Researcher: The surface this binder covers is a short helix, with nearby loops, strands and a second helical stretch, on a glyoxalase/bleomycin resistance/dioxygenase family protein from Alphaproteobacteria.

The target sequence is: MTTDQALASEDSQGPPHPLSLLVARPHHTALSCRDWVKTKSFFVDLLGFQVIGEIDRREEPALSVVSGVPNGVCRFAMLERGGYHVELLKWISPEGRDVDIRQNDIGIVHIAIEVSDAQAARNLLLGEGYETISDVQSLRGGRARVFYCKGPEGIIVEFLELVPEQSWSESSALKT

The starting binder, a 63-residue minibinder, is: DAEEIEEKIEEIQEVKEELNEKAEEFEDATGEDREELKREVFELIAKLVELKAELRELIRRAQ

Here is the predicted structure of the unmutated complex.
């Protein structure tokens, strides 16, 4: 037996699972849409994402096998800002179905975008005709200010402002 | 130092107040008024981003 493997299992409280050692980094979140122009414009024109790759029409057997979508024909864009990647997909054929996602449904329910001022972000989104689920709310004792936007295609986007000055004030009070 | 941090926090709050007022006006604005407000809002956001970056650096140095 290899002494290293046996000892690691018994003495080190277990080595990390080998799969975790294969993982390099999270890469992207994929969003599927019907209205390509509207959805892409939301991320690119309103939220300032950059298109770093785009394929107008992709149809290959491997795509259908890997996705489980038979005879798939798909449009792709990889969008990026600040190291965060959004893969935008449109299934030209077969078309996807609409899903009305509630925030308490099981699975992925939103993505989040950090902003410098949540109140201003909400006002600007309202001015572009978008709706939000609430006004801006203070969470974590004021260290985060948050609202959720009803994005295109029913995509819910959280807008999050981090308030480091609140954390500083709390830390200073504890030191006295 | 803590005085420098507190002064930056106050400066940020002043900019946030002005930004929020202009952003509210932008919500209902149209035509040329909307374009002018957009420019004003852009300038205030740029200032806010700069100020928050400075605050984060000041806090980092104080740790």
């Amino acid at each position: 037996m290899t002494t290293d493997q046996a000892l690691a299992s018994e003495d080190s409280q277990g080595p990390p699972h080998p799969l975790s050692l294969l993982v390099a980094r999270p890469h992207h979140t994929a969003l599927s849409c019907r209205d390509w122009v509207k959805t892409k414009s939301f991320f690119v024109d309103l939220l300032g994402f950059q298109v770093i790759g785009e394929i107008d029409r992709r149809e290959e057997p491997a795509l259908s096998v890997v996705s489980g979508v038979p005879n798939g024909v798909c449009r792709f864009a990889m969008l990026e800002r600040g190291g965060y990647h959004v893969e935008l997909l449109k299934w030209i054929s077969p078309e996807g179905r609409d899903v009305d996602i509630r925030q308490n449904d099981i699975g992925i329910v939103h993505i989040a975008i950090e902003v410098s001022d949540a109140q201003a972000a909400r006002n600007l989104l309202l001015g572009e005709g978008y709706e939000t689920i609430s006004d801006v709310q203070s969470l974590r004792g004021g260290r985060a200010r948050v609202f959720y936007c009803k994005g295109p295609e029913g995509i819910i986007v959280e807008f999050l402002e981090l308030v480091p000055e609140q954390s500083w004030s709390e830390s200073s009070a504890l030191k006295t | 130092d803590a005085e420098e941090i507190e002064e930056k926090i106050e400066e940020i709050q002043e900019v946030k107040e002005e930004l929020n007022e202009k952003a509210e006006e932008f919500e209902d604005a149209t035509g040329e008024d909307r374009e002018e407000l957009k420019r004003e809002v852009f300038e205030l956001i740029a200032k806010l981003v700069e100020l928050k970056a400075e605050l984060r650096e000041l806090i980092r140095r104080a740790q």

How do they fit together?

Modeller: All structures and binding effects here are inferred by computation, not observed. The binder lays two helices across the target. In the middle, its Lys16 forms salt bridges with the target's Asp117 and Glu161, and its Lys52 also pairs with Glu161. At one end, the binder's Phe26 rests on the target's Leu124; at the other, its Ile5 and Ile59 meet the target's Trp168. Each mutant is compared with the parent sequence, the best design up to that point.

Researcher: What does Asn20His do in the binder's first helix?

Modeller: It scores far above the starting design and becomes the parent sequence. Asn20 lies against the target's Gln119. Histidine keeps that contact and also packs and hydrogen-bonds with Asp117, while the binder's Glu27 gains a hydrogen bond to the target's Asn123. The ring probably helps by offering both a flat surface and a donor for the carboxylate.

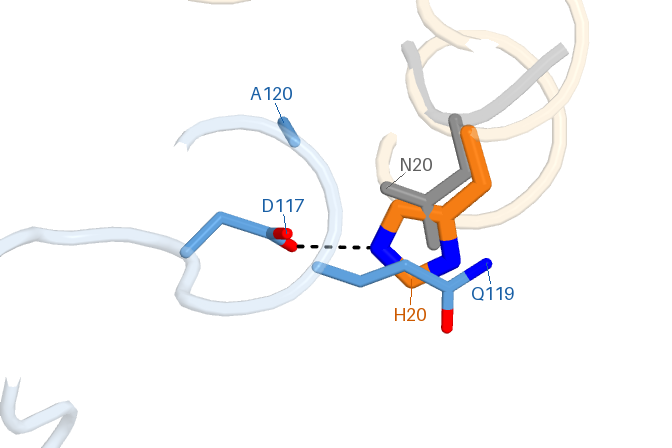
Close-up of Asn20His with Asp117, Gln119 and Ala120, showing the old side chain in gray, the new one in orange and target residues in blue. The close-ups each come from a single predicted structure, whose polar contacts are dashed; the description keeps to bonds found in a majority of the models.

Researcher: And Ala2Val/Ile9Ala/Ala23Ser?

Modeller: That mutant scores below the parent sequence. Val2 loses the target's Trp168, and Ala9 trades Glu165 and Trp168 for Leu174. Ser23 adds contact with the target's Leu124 and a hydrogen bond to Asn123, though the binder's Glu27 loses its own. Thinner packing around Trp168 may be the cost, but the mutations cannot be separated.

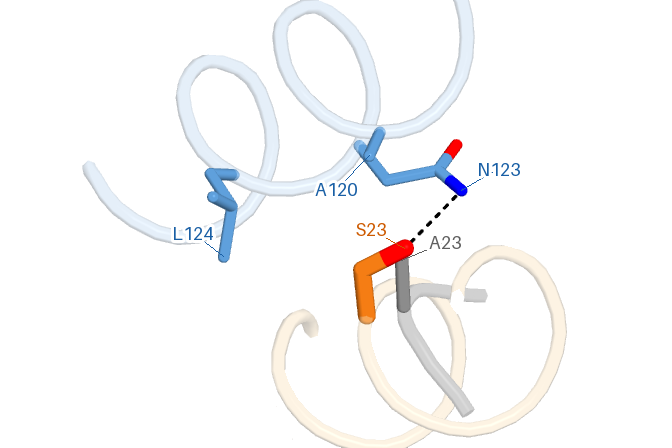
Close-up of Ala23Ser with the target's Ala120, Asn123 and Leu124.

Researcher: How does Phe26Ile fare?

Modeller: It falls below the parent sequence. Phenylalanine sits against the target's Leu124, which isoleucine only grazes. The binder's Ala23 and Glu27 also lose contacts with Asn123, and its Arg34 loses a salt bridge to Glu128. A shorter, branched side chain seems to lack the ring's reach.

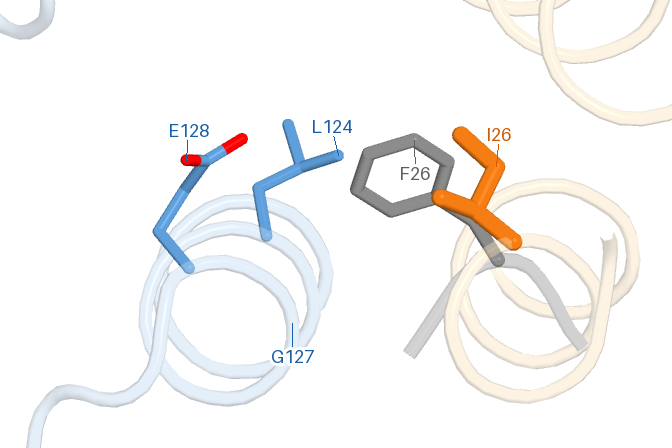
Close-up of Phe26Ile with the target's Leu124, Gly127 and Glu128.

Researcher: What about Lys16Arg?

Modeller: The two score about level, so lysine stays. Lysine bridges the target's Asp117 and Glu161, whereas arginine pairs only with Asp117. Both sit near the target's like-charged Arg145. Keeping a positive charge beside Asp117 may be enough to hold the score.

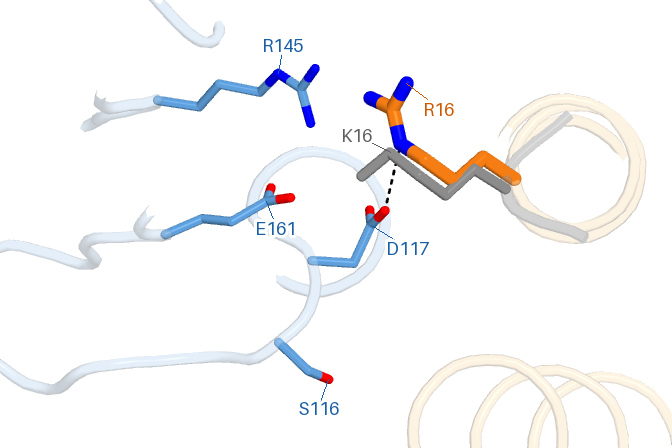
Close-up of Lys16Arg with the target's Ser116, Asp117, Arg145 and Glu161.

Researcher: Where does Glu24Asp/Glu27Ser/Leu48Gln land?

Modeller: Far below the parent sequence. Asp24 gains a hydrogen bond to the target's Asn123, but Ser27 gives up glutamate's bond to it and the packing on Leu126. In the second helix, Gln48 hydrogen-bonds to the target's Asp117 but loses leucine's contact with Ser116. The binder's Arg34 and Val41 lose contacts too. The new hydrogen bonds apparently do not compensate, though no single mutation can be blamed.

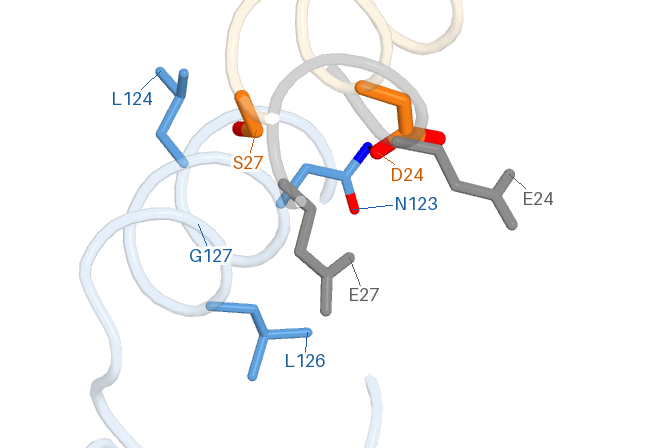
Close-up of Glu27Ser and Glu24Asp with the target's Asn123, Leu124, Leu126 and Gly127.

Researcher: What comes of Ile5Val/Ile9Ala/Val49Leu?

Modeller: The score drops below that of the parent sequence. Val5 still meets the target's Trp168, and position 49 only brushes Ser116 either way. Ala9, however, loses Glu165 and Trp168, and the binder's Leu55 comes off Glu165. That makes position 9 a suspect, although it is not isolated here.

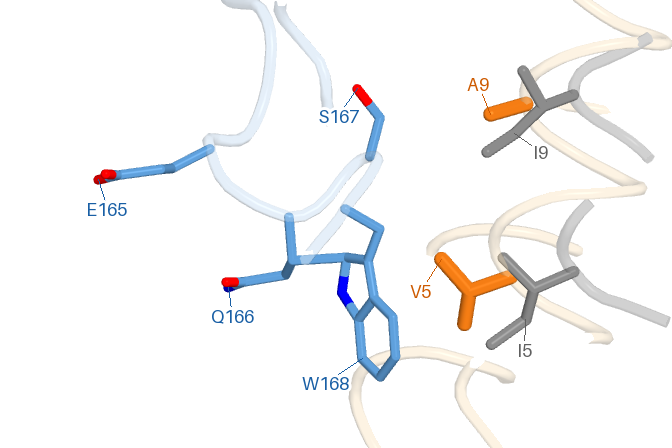
Close-up of Ile9Ala and Ile5Val with the target's Glu165, Gln166, Ser167 and Trp168.

Researcher: And Phe26Tyr/Glu27Val/Asp28Ala?

Modeller: It scores on a par with the parent sequence and is not kept. Tyr26 preserves the packing on the target's Leu124. Val27 replaces a hydrogen bond to Asn123 and contact with Leu126 by packing on Asn123 and Gly127. Position 28 has no lasting target contact with either residue. The binder's Ile9, Ala23 and Val41 each shed a contact, so gains and losses may cancel.

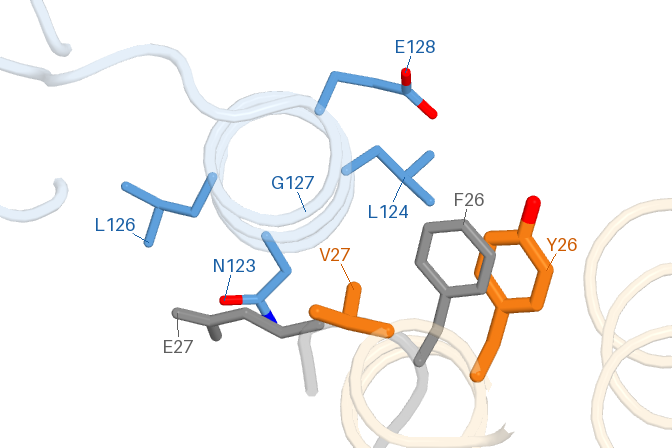
Close-up of Glu27Val and Phe26Tyr with the target's Asn123, Leu124, Leu126, Gly127 and Glu128.

Researcher: How about Ala2His/Glu6Arg/Ala23Val?

Modeller: This mutant scores above the parent sequence and replaces it. His2, in the opening loop, touches the target's Trp168 as alanine does, while Arg6 loses glutamate's contact there. Position 23 moves from the target's Ala120 and Asn123 to Leu124, a plausible hydrophobic match for valine. Yet the binder's Glu27 and Arg34 lose hydrogen bonds, so the contacts do not fully explain the gain, and the credit stays shared.

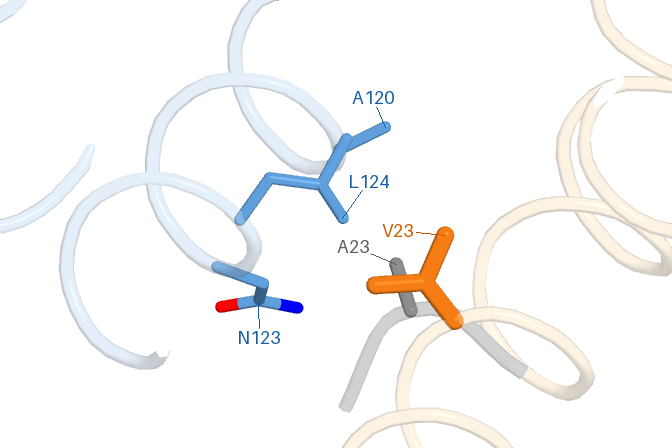
Close-up of Ala23Val with the target's Ala120, Asn123 and Leu124.

Researcher: What does Glu24Asp do alone?

Modeller: It scores much the same as the new parent sequence, so Glu24 remains. Glutamate hardly reaches the target's Asn123, while aspartate hydrogen-bonds to it. A bond at the edge of an interface may earn little because water can satisfy the same groups.

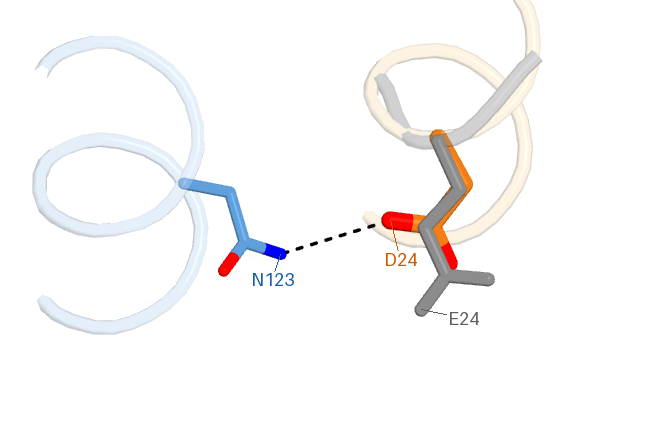
Close-up of Glu24Asp with the target's Asn123.

Researcher: And Val23Asn/Glu24Ser/Lys52Arg?

Modeller: That combination scores far below the parent sequence. Asn23 keeps the target's Leu124, adds Ala120 and hydrogen-bonds to Asn123, while Ser24 loses a faint contact. Arg52 retains lysine's bonds to the Ser116 backbone and Glu161, adding a salt bridge to Glu165 and packing on Pro164. But the binder shifts, and its Leu48 leaves Asp117. The extra contacts may come at the price of a poorer overall fit, with no one mutation clearly responsible.

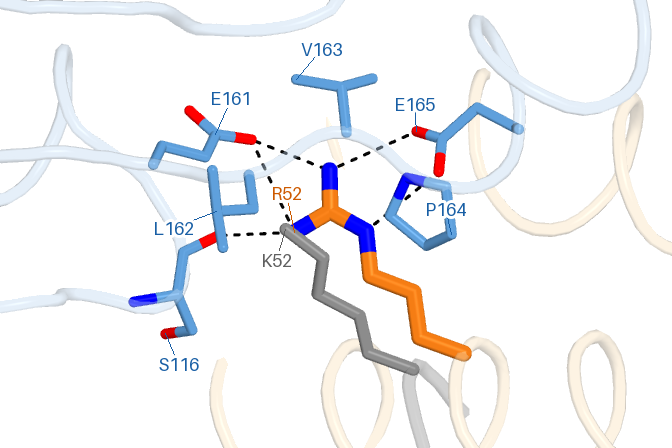
Close-up of Lys52Arg with the target's Ser116, Glu161, Leu162, Val163, Pro164 and Glu165.

Researcher: What happens with Ile9Ser?

Modeller: Serine scores below the parent sequence. Isoleucine lies against the target's Glu165 and Trp168, and serine holds neither. The binder's Leu55 moves from Glu165 to Pro164, and its Ile59 loses Trp168. Together with both Ile9Ala mutants, this suggests that hydrophobic bulk here supports the packing of both helices.

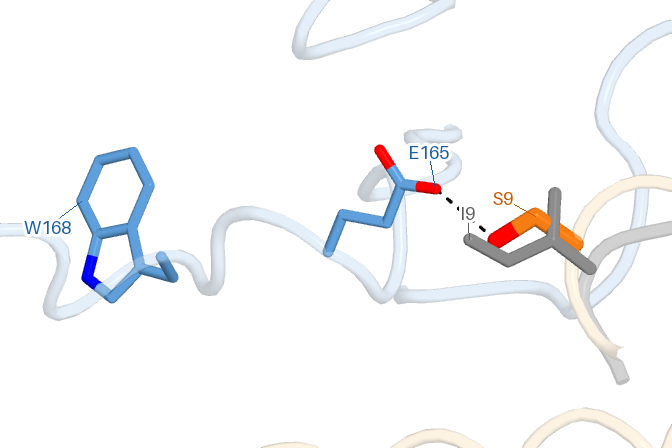
Close-up of Ile9Ser with the target's Glu165 and Trp168.

Researcher: And Lys16Leu?

Modeller: It comes in far below the parent sequence. The binder can no longer be placed reliably, so new contacts cannot be read. Leucine cannot form lysine's salt bridges to the target's Asp117 and Glu161, which probably matters more than relieving repulsion from Arg145.

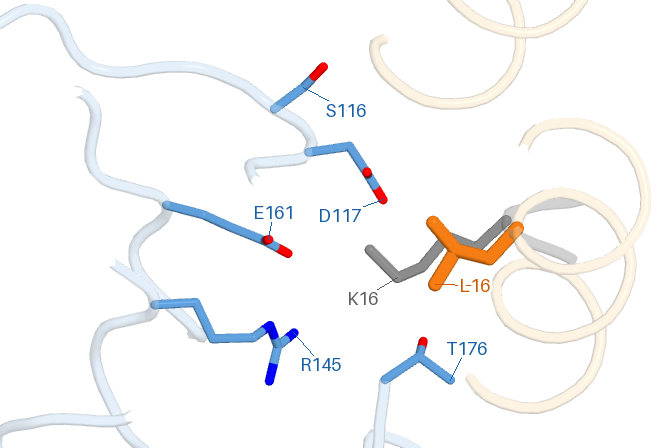
Close-up of Lys16Leu with the target's Ser116, Asp117, Arg145, Glu161 and Thr176.

Researcher: How does Val23Tyr compare?

Modeller: It scores far below the parent sequence, and the prediction gives no trustworthy binding arrangement. Valine fits against the target's Leu124; a tyrosine ring is probably too large for the space between the binder and target helices.

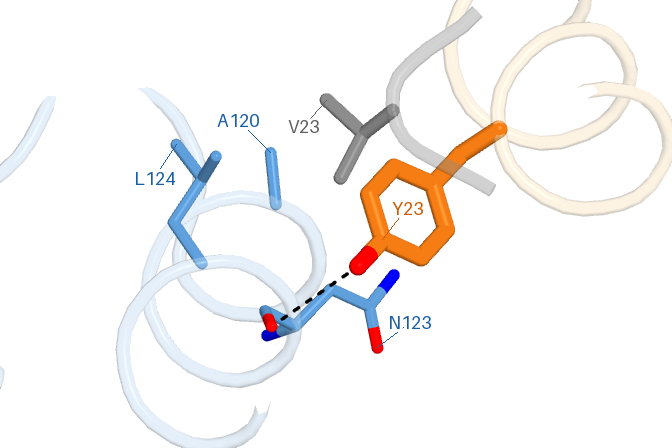
Close-up of Val23Tyr with the target's Ala120, Asn123 and Leu124.

Researcher: What about Glu27Met?

Modeller: The score is essentially unchanged, and the mutation is not kept. In this parent sequence, Glu27 only skims the target's Asn123, Leu124 and Gly127. Methionine packs on Asn123, but a flexible chain against that polar residue seems to add little.

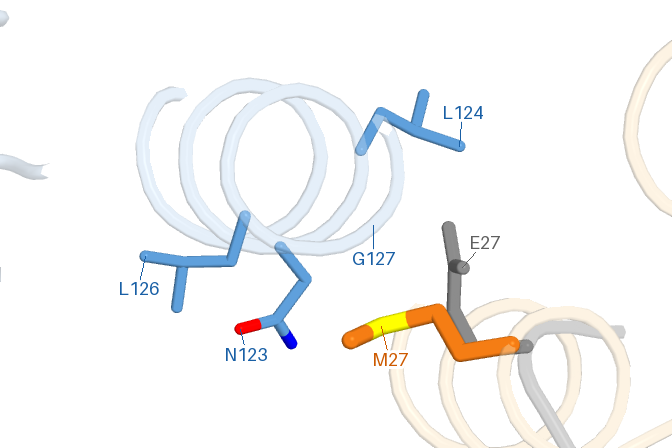
Close-up of Glu27Met with the target's Asn123, Leu124, Leu126 and Gly127.

Researcher: And Phe26Tyr by itself?

Modeller: It scores level with the parent sequence, so phenylalanine stays. Both rings rest on the target's Leu124. Given the isoleucine result, the aromatic ring appears to be what counts, with the hydroxyl merely tolerated.

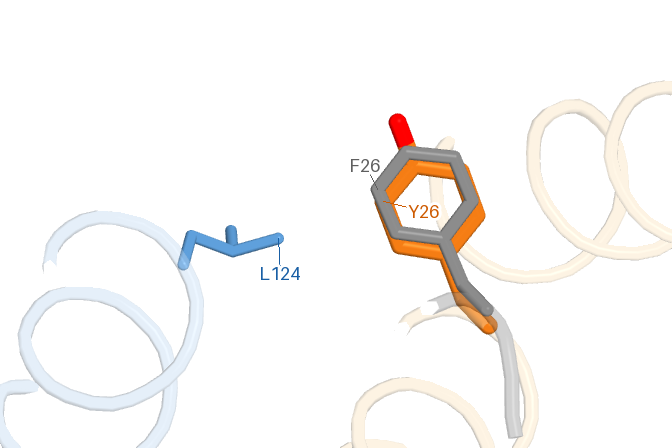
Close-up of Phe26Tyr with the target's Leu124.

Researcher: What does Lys16Trp give?

Modeller: A score far below the parent sequence, with the binder's placement uncertain. Tryptophan brings bulk but no charge to pair with the target's Asp117 and Glu161. Since arginine is tolerated and leucine is not, positive charge is the likely requirement.

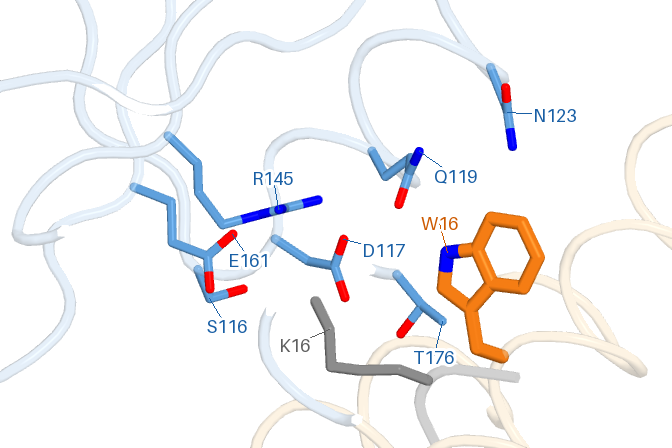
Close-up of Lys16Trp with the target's Ser116, Asp117, Gln119, Asn123, Arg145, Glu161 and Thr176.

Researcher: How does Glu27Val do alone?

Modeller: It scores above the parent sequence and is carried forward. Where glutamate makes only glancing contacts, valine packs on the target's Leu124 and Gly127, and the binder's His20 gains Ala120. A compact nonpolar group probably suits the surface beside glycine, which has no side chain. The earlier mutant with Val27 scores level, but it has other mutations and displaces a glutamate that still hydrogen-bonds to Asn123, so context may matter.

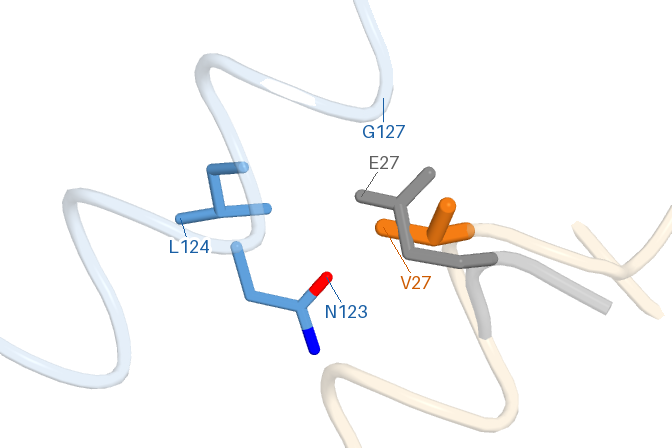
Close-up of Glu27Val with the target's Asn123, Leu124 and Gly127.

Researcher: And Leu48Tyr?

Modeller: Tyrosine scores far below the parent sequence. It keeps leucine's packing on the target's Ser116 and Asp117 and adds a hydrogen bond to Asp117. However, the binder's Lys16 loses both salt bridges, and its Leu19 comes off Asp117. As in the Gln48 mutant, a new polar partner for Asp117 accompanies a large drop; here it seems to displace more valuable contacts.

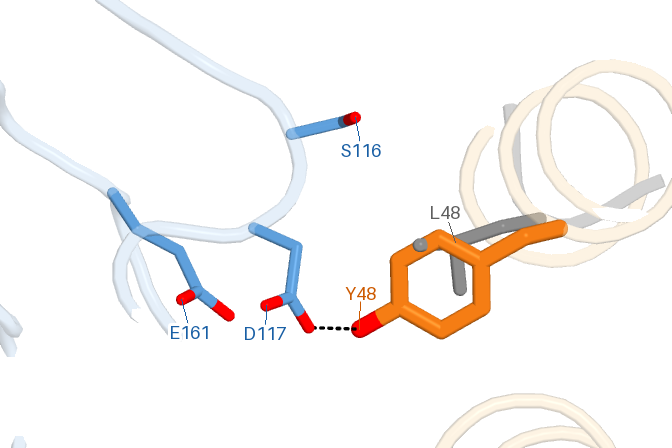
Close-up of Leu48Tyr with the target's Ser116, Asp117 and Glu161.

Researcher: Which design is best overall?

Modeller: The one carrying Ala2His/Glu6Arg/Asn20His/Ala23Val/Glu27Val. It scores far above the start, with a confidently predicted interface.

Its sequence is: DHEEIREKIEEIQEVKEELHEKVEEFVDATGEDREELKREVFELIAKLVELKAELRELIRRAQ

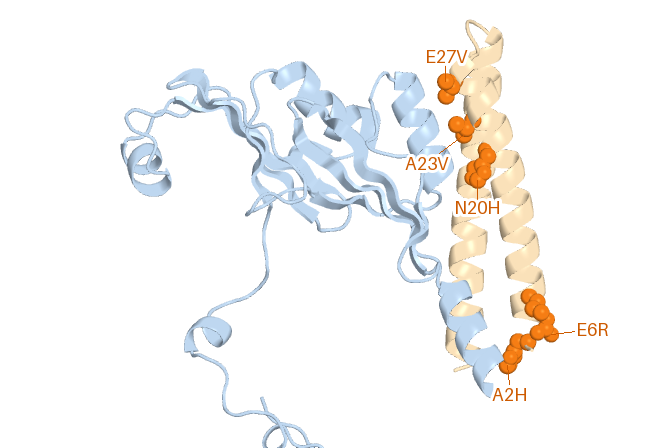
The whole final complex, with the target in pale blue, the binder in pale orange and side chains that differ from the start as orange spheres.

Researcher: So what does this target want from a binder?

Modeller: The predictions favor a charged center flanked by hydrophobic packing. In the center, binder position 16 needs a positive side chain facing the target's Asp117 and Glu161, and histidine at 20 both packs and hydrogen-bonds with Asp117. Leu48 and Lys52 complete this region, though Lys52 is never changed alone.

Around the target's Leu124, the predictions favor an aromatic ring at binder position 26 and compact nonpolar residues at 23 and 27, with valine isolated as a gain only at 27. Around the target's Glu165 and Trp168, they favor the bulk of the binder's Ile9, alongside Ile5, Leu55 and Ile59.

They argue against an uncharged residue at 16, a small one at 9, a large ring at 23 or 48, and added hydrogen bonds that cost existing packing or salt bridges.